# Side-chain replacements in a minibinder against NirD

The starting design was a 63-residue minibinder, modelled with a strand and two helices against NirD, the nitrite reductase small subunit of an unclassified Thalassotalea. No experiments were used: all structures and binding effects were computational predictions.

Target sequence, possibly a single domain: MTDISIAKAHDKSWYAVCPKTELLKDAGVCALLKQQQIAIFHLERQQQLFAVSNYDPIGKAMVIYRGILGSVNDEPVIASPLYKQQFALTDGRCLQQEDMQLQTFDVRIENDMVEVLL

Starting binder: DFLEELKKIIKKDHESMDEMRERLQEVIKKMSPEEKKRISEEINEEFREEMKKKGLKMFLVLD

In silico complex, binder last:
């Protein structure tokens, strides 16, 4: 127990999801991890990864990973496939509906594996 | 034994992926870290193959 408490994120751990080669250029992938479905997007040109909840709180369905990647004022967004509301990938906020937000997660590539912090 | 249980869940038709995730988690939480490590590669391959048949880019994480 004591050795685990030295970790940088005290109650969190990095979980390996898939090899980086499974990442898609223009679409998301989804991880089933504990109690979560986590959508992961790789913006290859920007060398950026984003991870957000797969749950669309407006459409009330687990569909965000199938959304359409885009950019609004140079900010990366994901548009829900159901009603096309756009969520900023950096913080999860909905651009069209101020009180709606996706949960975001830290994500990285480590030793050629995509990892998510929970 | 856990390996066979997980394979059965992966191959069944579920009403939703969240239902499948819940059933998988019920089995996974009974397993020791050693058991998880021992079967991880085979289960991840089985899950990936099944998702591929369905055209889904989904990945299971054994914790």
């Amino acid at each position: 127990m004591t050795d685990i408490s030295i970790a940088k994120a005290h109650d969190k751990s990095w979980y390996a999801v898939c090899p980086k080669t499974e990442l898609l250029k223009d679409a998301g992938v989804c991880a089933l991890l504990k109690q979560q479905q986590i959508a992961i997007f790789h913006l290859e040109r920007q060398q950026q990864l984003f991870a957000v909840s797969n749950y669309d709180p407006i459409g009330k369905a687990m569909v965000i990973y199938r959304g359409i990647l885009g950019s609004v004022n140079d900010e990366p967004v994901i548009a829900s496939p159901l009603y096309k509301q756009q969520f900023a990938l950096t913080d999860g906020r909905c651009l069209q509906q101020e009180d709606m937000q996706l949960q975001t997660f830290d994500v990285r590539i480590e030793n050629d594996m995509v990892e998510v912090l929970l | 034994d856990f390996l066979e249980e997980l394979k059965k869940i992966i191959k069944k038709d579920h009403e939703s992926m969240d239902e499948m995730r819940e059933r998988l988690q019920e089995v996974i939480k009974k397993m020791s870290p050693e058991e998880k490590k021992r079967i991880s590669e085979e289960i991840n391959e089985e899950f990936r193959e099944e998702m591929k048949k369905k055209g889904l880019k989904m990945f299971l994480v054994l914790d």

The binder's C-terminal strand paired with the target's, with backbone hydrogen bonds running from binder Lys57, Phe59 and Val61 to target Cys30 and Leu32. From the binder's second helix, Asp18, Arg21 and Gln25 reached the target loop and strand spanning Lys34 to Gln37. From its third, Phe47 rested on target Leu32 and Arg48 formed a salt bridge with target Glu22.

Each candidate was built from and compared with the best design so far, called the template. Replacements refer to the binder and were carried forward only where stated.

## 1. D18E+Q25M+R48Y+F59V

Predicted affinity for the D18E+Q25M+R48Y+F59V candidate fell sharply. Binder Phe59 had covered target Val17, Cys18, Glu22 and Val29, whereas the smaller valine reached only Val29 and Ala31. Binder Tyr48 exchanged the salt bridge to target Glu22 for a hydrogen bond and packing, while the other two replacements kept their partners. Losing the ring at 59 was a plausible cause, though it was not isolated.

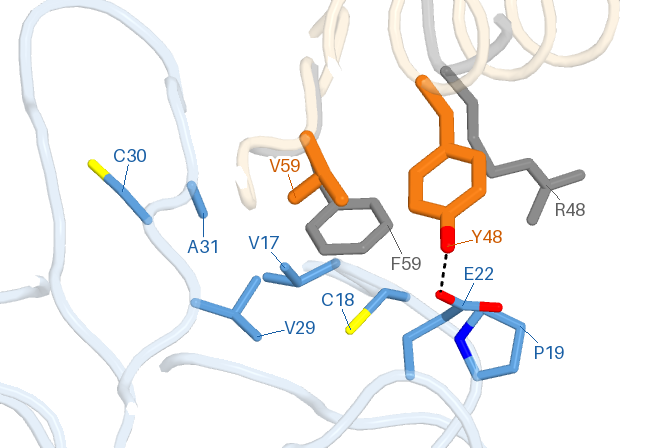
F59V and R48Y near target Val17, Cys18, Glu22 and Val29, with old side chains gray, new ones orange and target residues blue. These views use one predicted model apiece and draw its polar contacts as dashes; the text follows the consensus of the predictions, so the two can differ.

## 2. F59K+D63W

With F59K+D63W, computed affinity worsened greatly. Neither new residue could be placed reliably, so no contacts could be compared. A charged lysine probably suited the largely nonpolar site of binder Phe59 poorly, but tryptophan also removed the salt bridge from binder Asp63 to target Lys34.

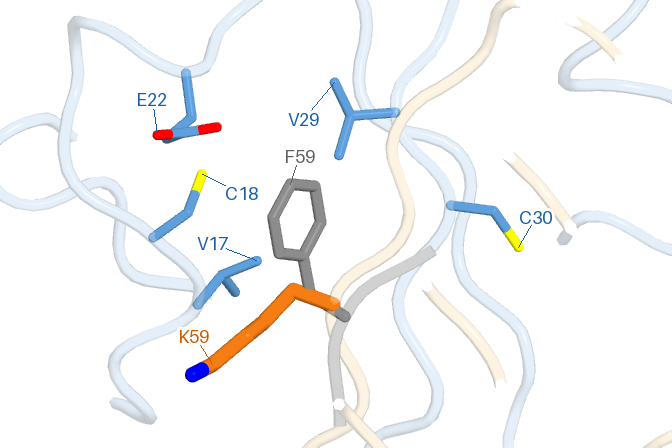
F59K with target Val17, Cys18, Glu22, Val29 and Cys30.

## 3. R21Q+E46I

Carrying R21Q+E46I, the binder was improved in predicted binding and became the template. Like the arginine, binder Gln21 lay against target Leu32 and hydrogen-bonded to the Lys34 backbone. It gave up packing on target Gln35 but added hydrogen bonds to the Gln36 backbone and to Gln37. An amide can both donate and accept, which may suit this polar edge. Binder position 46 made no lasting contact, although an indirect contribution remained possible.

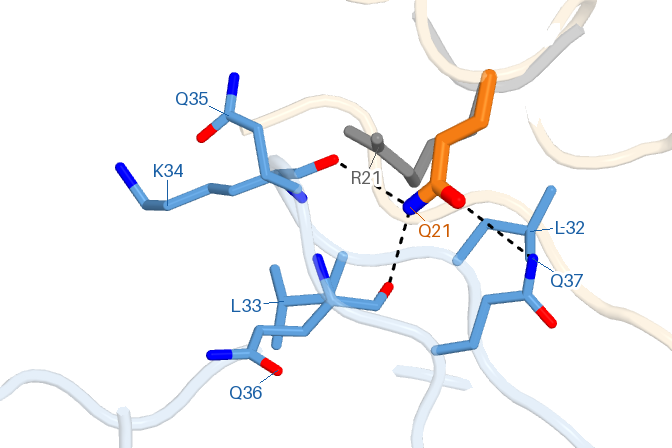
R21Q beside target residues Leu32 through Gln37.

## 4. D18T

Predicted affinity rose with D18T, and this candidate became the template. Binder Thr18 kept the hydrogen bond to target Gln37 and dropped a contact that aspartate had made with target Met62 in the preceding template. A small neutral hydroxyl may be easier to shield from water here than a carboxylate.

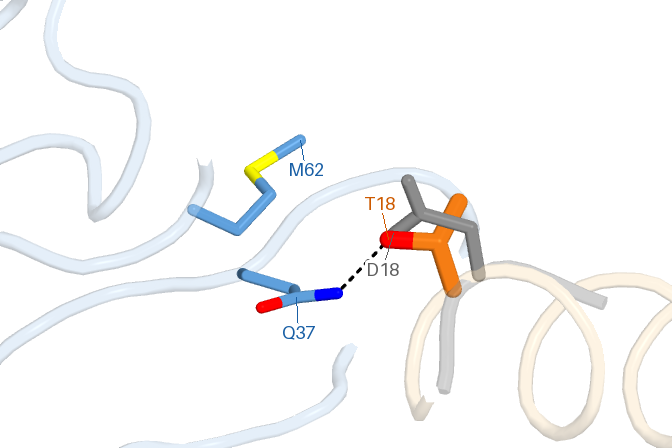
D18T with target Gln37 and Met62.

## 5. V61M

The replacement V61M left modelled affinity far worse. Methionine kept the backbone pairing and the packing on target Val17 and Leu33, but lost Tyr15. Binder Gln21 also lost its hydrogen bond to the target Lys34 backbone. Compact, strand-favoring valine apparently fitted this site better than a longer chain.

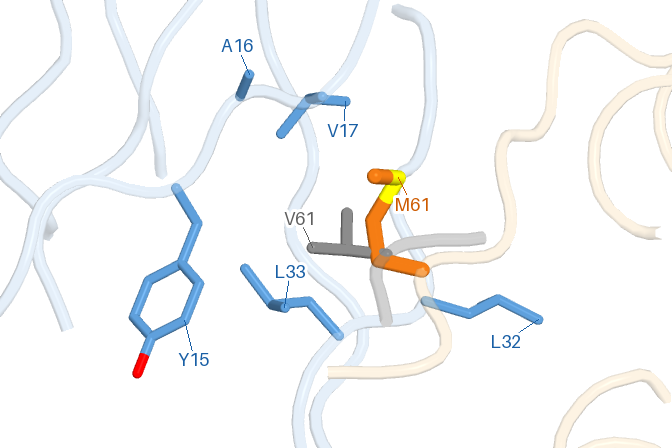
V61M among target Tyr15, Val17, Leu32 and Leu33.

## 6. E15I+F59Y

Relative to the template, E15I+F59Y was essentially unchanged in predicted binding. Binder Tyr59 reproduced the phenylalanine's packing and added a hydrogen bond to target Glu22, while binder position 15 had no persistent contact. The site seemed to accept either ring, with the new bond perhaps only repaying the hydroxyl's loss of water.

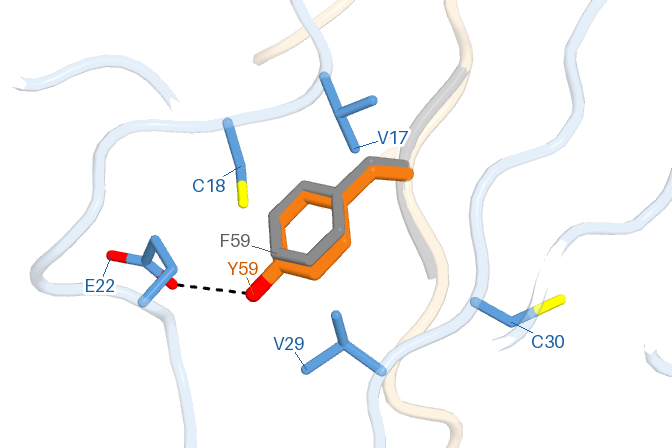
F59Y with target Val17, Cys18, Glu22 and Val29.

## 7. T18D+D63N

Predicted affinity went down for T18D+D63N. Restored binder Asp18 again touched target Met62 and bonded to Gln37. Binder Asn63 lay on target Tyr15, as did the template's aspartate, which by now lacked its initial salt bridge. Reversing the favorable D18T could have explained the decline without any penalty from asparagine.

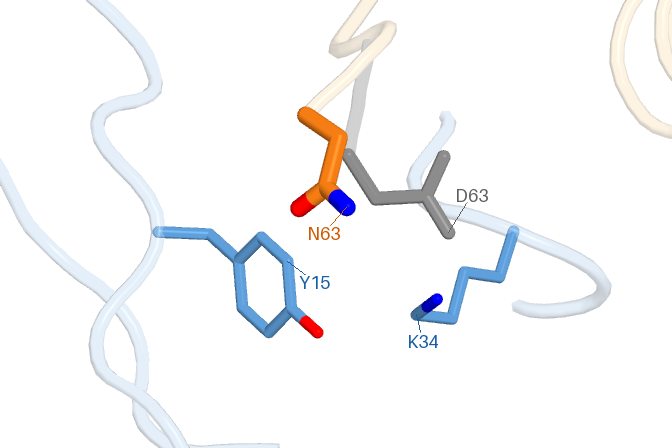
D63N with target Tyr15 and Lys34.

## 8. Q25R+F47Y+R48K+V61I

For Q25R+F47Y+R48K+V61I, computed affinity worsened markedly. Binder Tyr47 lost target Leu32, binder Ile61 lost target Tyr15, and binder Arg25 touched target Gln35 instead of Lys34. Binder Thr18 and Gln21 also shed hydrogen bonds. A salt bridge from binder Lys48 to target Glu22, which the template's arginine only grazed, evidently did not compensate. No single replacement could be blamed.

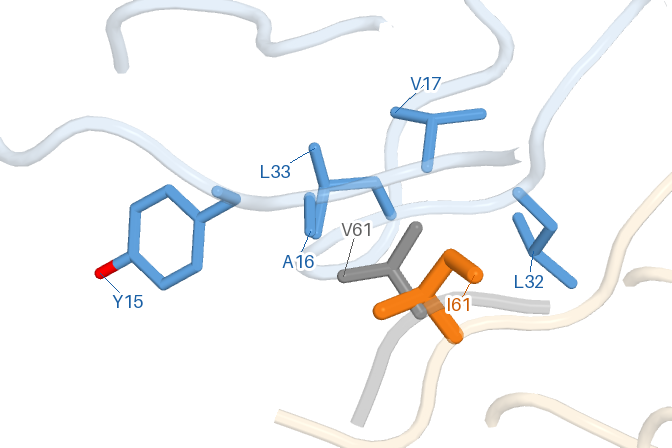
V61I among target Tyr15, Val17, Leu32 and Leu33.

## 9. Q21M+D63L

Carrying Q21M+D63L, the binder was severely impaired in predicted binding. Binder Met21 lay against target Leu32 and Gln37 but could not reproduce the amide's hydrogen bonds. Binder Leu63 extended its packing from target Tyr15 to Leu33 and Lys34, while binder Thr18 and Phe47 lost their partners. Added nonpolar contact seemed a poor exchange for the polar network.

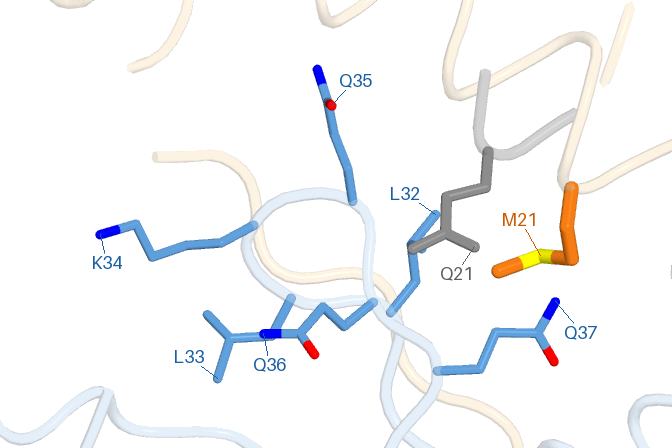
Q21M beside target residues Leu32 through Gln37.

## 10. D63Y

Predicted affinity decreased with D63Y. Binder Tyr63 touched target Leu33 and Lys34 as well as Tyr15, so more contact did not yield a better candidate. The terminal aspartate's charge may have been useful near target Lys34 even without a steady salt bridge, or the ring may have been too bulky.

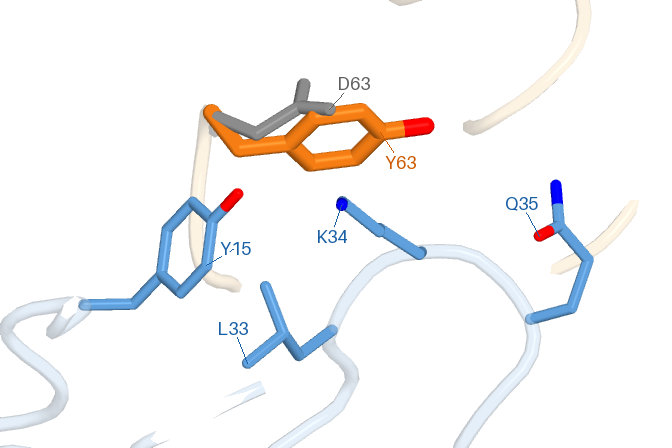
D63Y with target Tyr15, Leu33, Lys34 and Gln35.

## 11. T18N+R38E+K57R+F59Y

With T18N+R38E+K57R+F59Y, modelled affinity was roughly maintained. Binder Arg57 gave up lysine's salt bridge to target Glu22, but gained packing on Tyr65 and a hydrogen bond to the Gly28 backbone. Binder Tyr59 bonded to target Glu22, binder Asn18 kept target Gln37 and touched Met62, and binder position 38 made no lasting contact. Gains and losses may have cancelled.

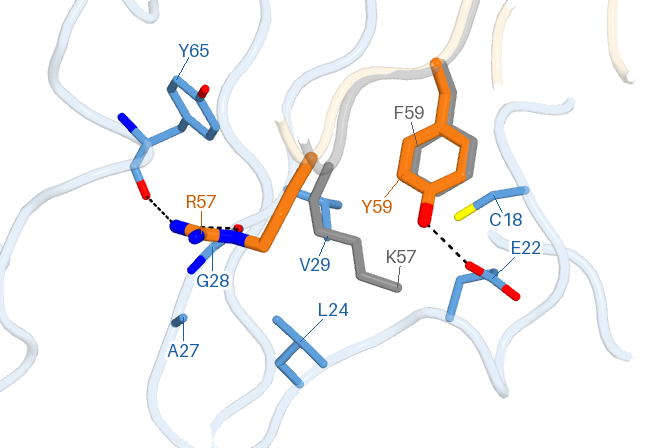
F59Y and K57R near target Glu22, Leu24, Gly28, Val29 and Tyr65.

## 12. F47I

The F47I binder was heavily impaired in predicted binding. Isoleucine no longer held target Leu32, and the binder strand's contacts shifted, with Met58 losing target Tyr65 and Phe59 losing target Val29. The phenyl ring probably supplied both reach and support for the strand. Tyrosine had also lost the Leu32 contact in candidate 8, suggesting that aromaticity alone was insufficient.

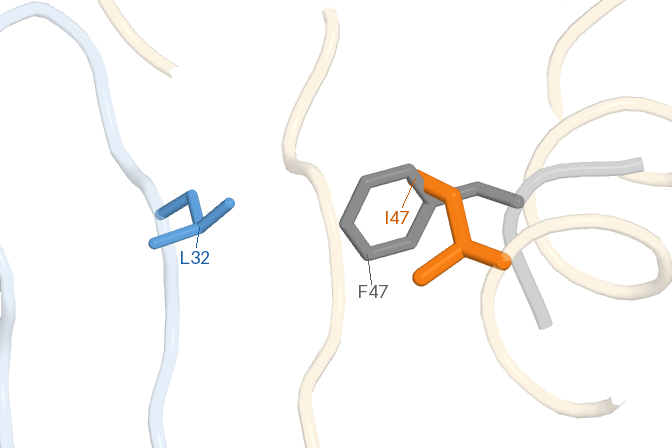
F47I with target Leu32.

## 13. T18I+Q21R

Predicted affinity dropped steeply for T18I+Q21R. Binder Ile18 packed against target Gln35 and Gln37 but had no hydroxyl for bonding. Binder Arg21 kept the hydrogen bond to the target Lys34 backbone and lost those to Gln36 and Gln37. As in candidate 9, the loss of polar bonds here offered a likely explanation.

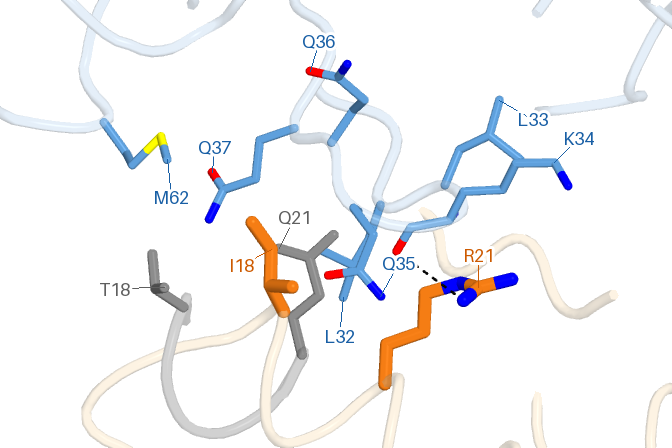
Q21R and T18I near target Leu32 through Gln37 and Met62.

## 14. M58L+F59Y

After M58L+F59Y, computed affinity held about level. Binder Leu58 touched target Cys30 and Tyr65 just as methionine had, and binder Tyr59 again bonded to target Glu22. Position 58 appeared to tolerate either nonpolar side chain.

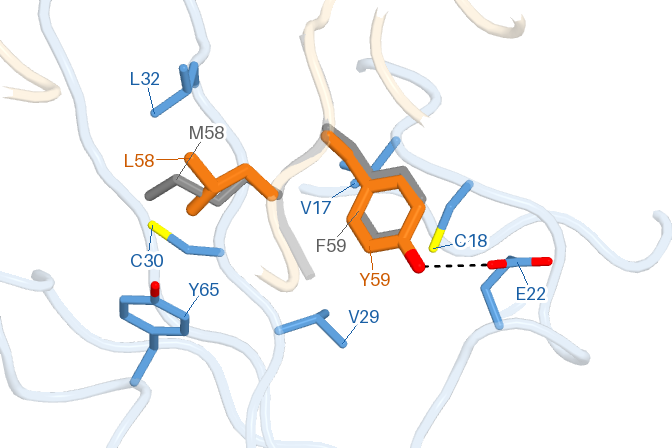
F59Y and M58L near target Val17, Glu22, Val29, Cys30 and Tyr65.

## 15. Q21T+Q25E+K57Q+F59Q

Carrying Q21T+Q25E+K57Q+F59Q, the binder was greatly impaired in predicted binding. The short binder Thr21 only brushed target Leu32 and Gln37, and binder Glu25 shifted from target Lys34 to Gln35. Binder Gln57 and Gln59 both lost target Glu22, and Gln57 also lost target Val29. Backbone pairing survived but was apparently insufficient without these side-chain contacts.

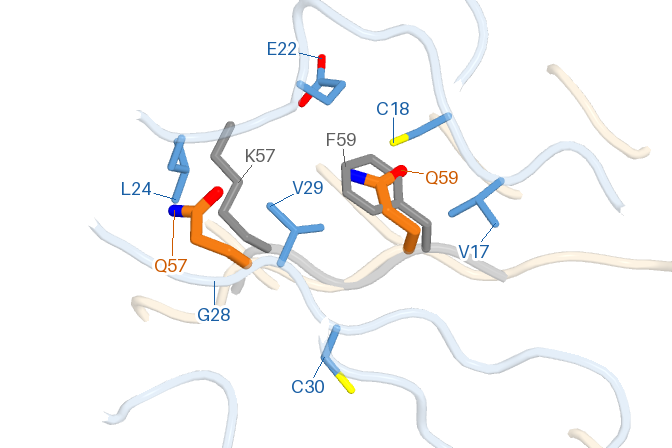
F59Q and K57Q near target Val17, Cys18, Glu22, Leu24 and Val29.

## 16. M20I+L56Y

Predicted affinity declined with M20I+L56Y. Binder position 20 lost a marginal contact with target Leu32, and binder Tyr56 only grazed target Tyr65, as leucine had. These small differences did not explain the result.

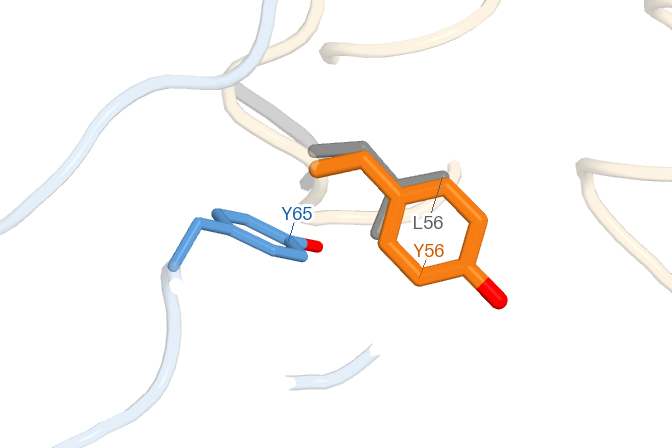
L56Y with target Tyr65.

## 17. K12M+S32T+K57R+F59Y

With K12M+S32T+K57R+F59Y, modelled affinity improved, and the candidate became the template. Binder Arg57 packed on target Leu24, Val29 and Tyr65 and hydrogen-bonded to the backbones of Gly28 and Tyr65. Its salt bridge to target Glu22 was gone, but binder Tyr59 bonded to that residue.

The same pair had brought no net gain in candidate 11, which lacked Thr18 and the bond to target Tyr65. Binder loop positions 12 and 32 had no steady target contact but could have acted through the fold, so credit remained with the combination.

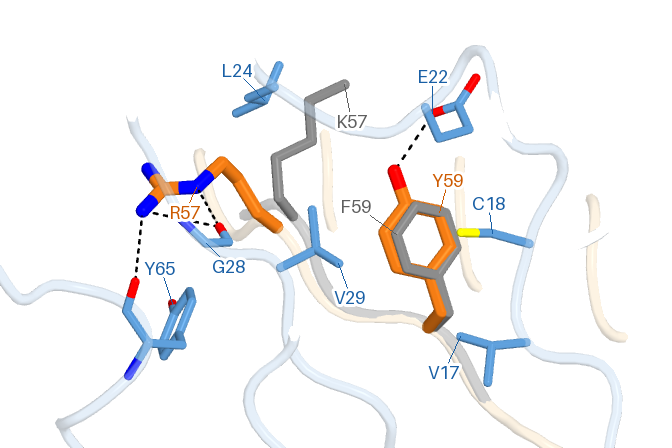
F59Y and K57R near target Val17, Glu22, Leu24, Gly28, Val29 and Tyr65.

## 18. T18E+Q21S+R57F+V61L

Relative to the new template, T18E+Q21S+R57F+V61L was far weaker in predicted binding. Binder Glu18 left target Gln37 for the Met62 backbone, and binder Ser21 barely reached target Gln37. Binder Phe57 kept target Leu24 and Val29 but lost Tyr65 and arginine's side-chain hydrogen bonds. Binder Leu61 retained valine's contacts, making the polar losses the likelier cause.

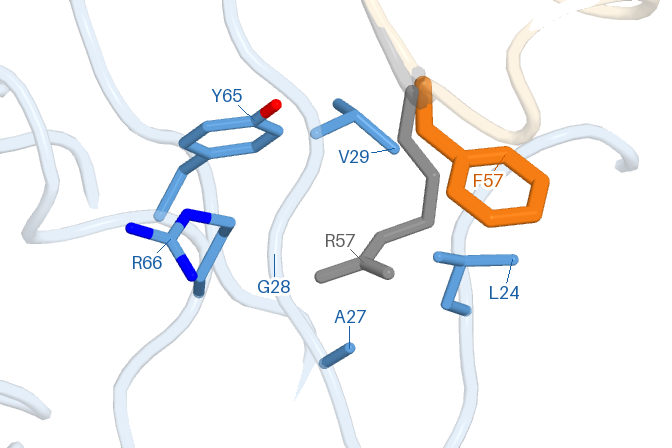
R57F with target Leu24, Gly28, Val29 and Tyr65.

## The final design and the target's preferences

Candidate 17 was best overall, carrying K12M+D18T+R21Q+S32T+E46I+K57R+F59Y. Its predicted binding was far better than that of the start, and its interface was modelled with confidence.

Final binder: DFLEELKKIIKMDHESMTEMQERLQEVIKKMTPEEKKRISEEINEIFREEMKKKGLRMYLVLD

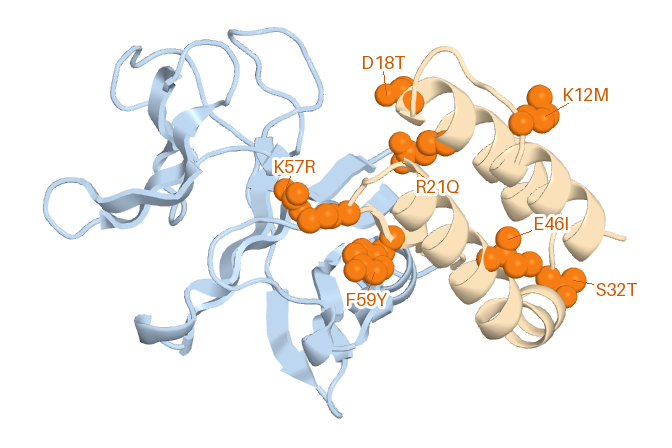
The final complex, with the target pale blue, the binder pale orange and side chains that differ from the start as orange spheres.

The predictions favored a binder strand paired with target Cys30 and Leu32 and supported by well-fitted side chains. On the binder, these were phenylalanine or tyrosine at 59 over target Val17 and Val29, valine at 61 by target Tyr15 and Leu33, methionine or leucine at 58, and phenylalanine at 47 on target Leu32. Lysine or arginine suited binder position 57, with arginine appearing alongside Tyr59 in the best design.

At the polar edge, the predictions favored neutral hydrogen-bonding residues, with binder Thr18 and Gln21 engaging target Gln37 and the nearby backbone. Binder Gln25 and Asp63 remained beside target Lys34. The changes to avoid, several seen only in combination, were removing the ring at 47 or 59, enlarging 61, replacing the amide at 21, and placing bulky nonpolar residues at 63.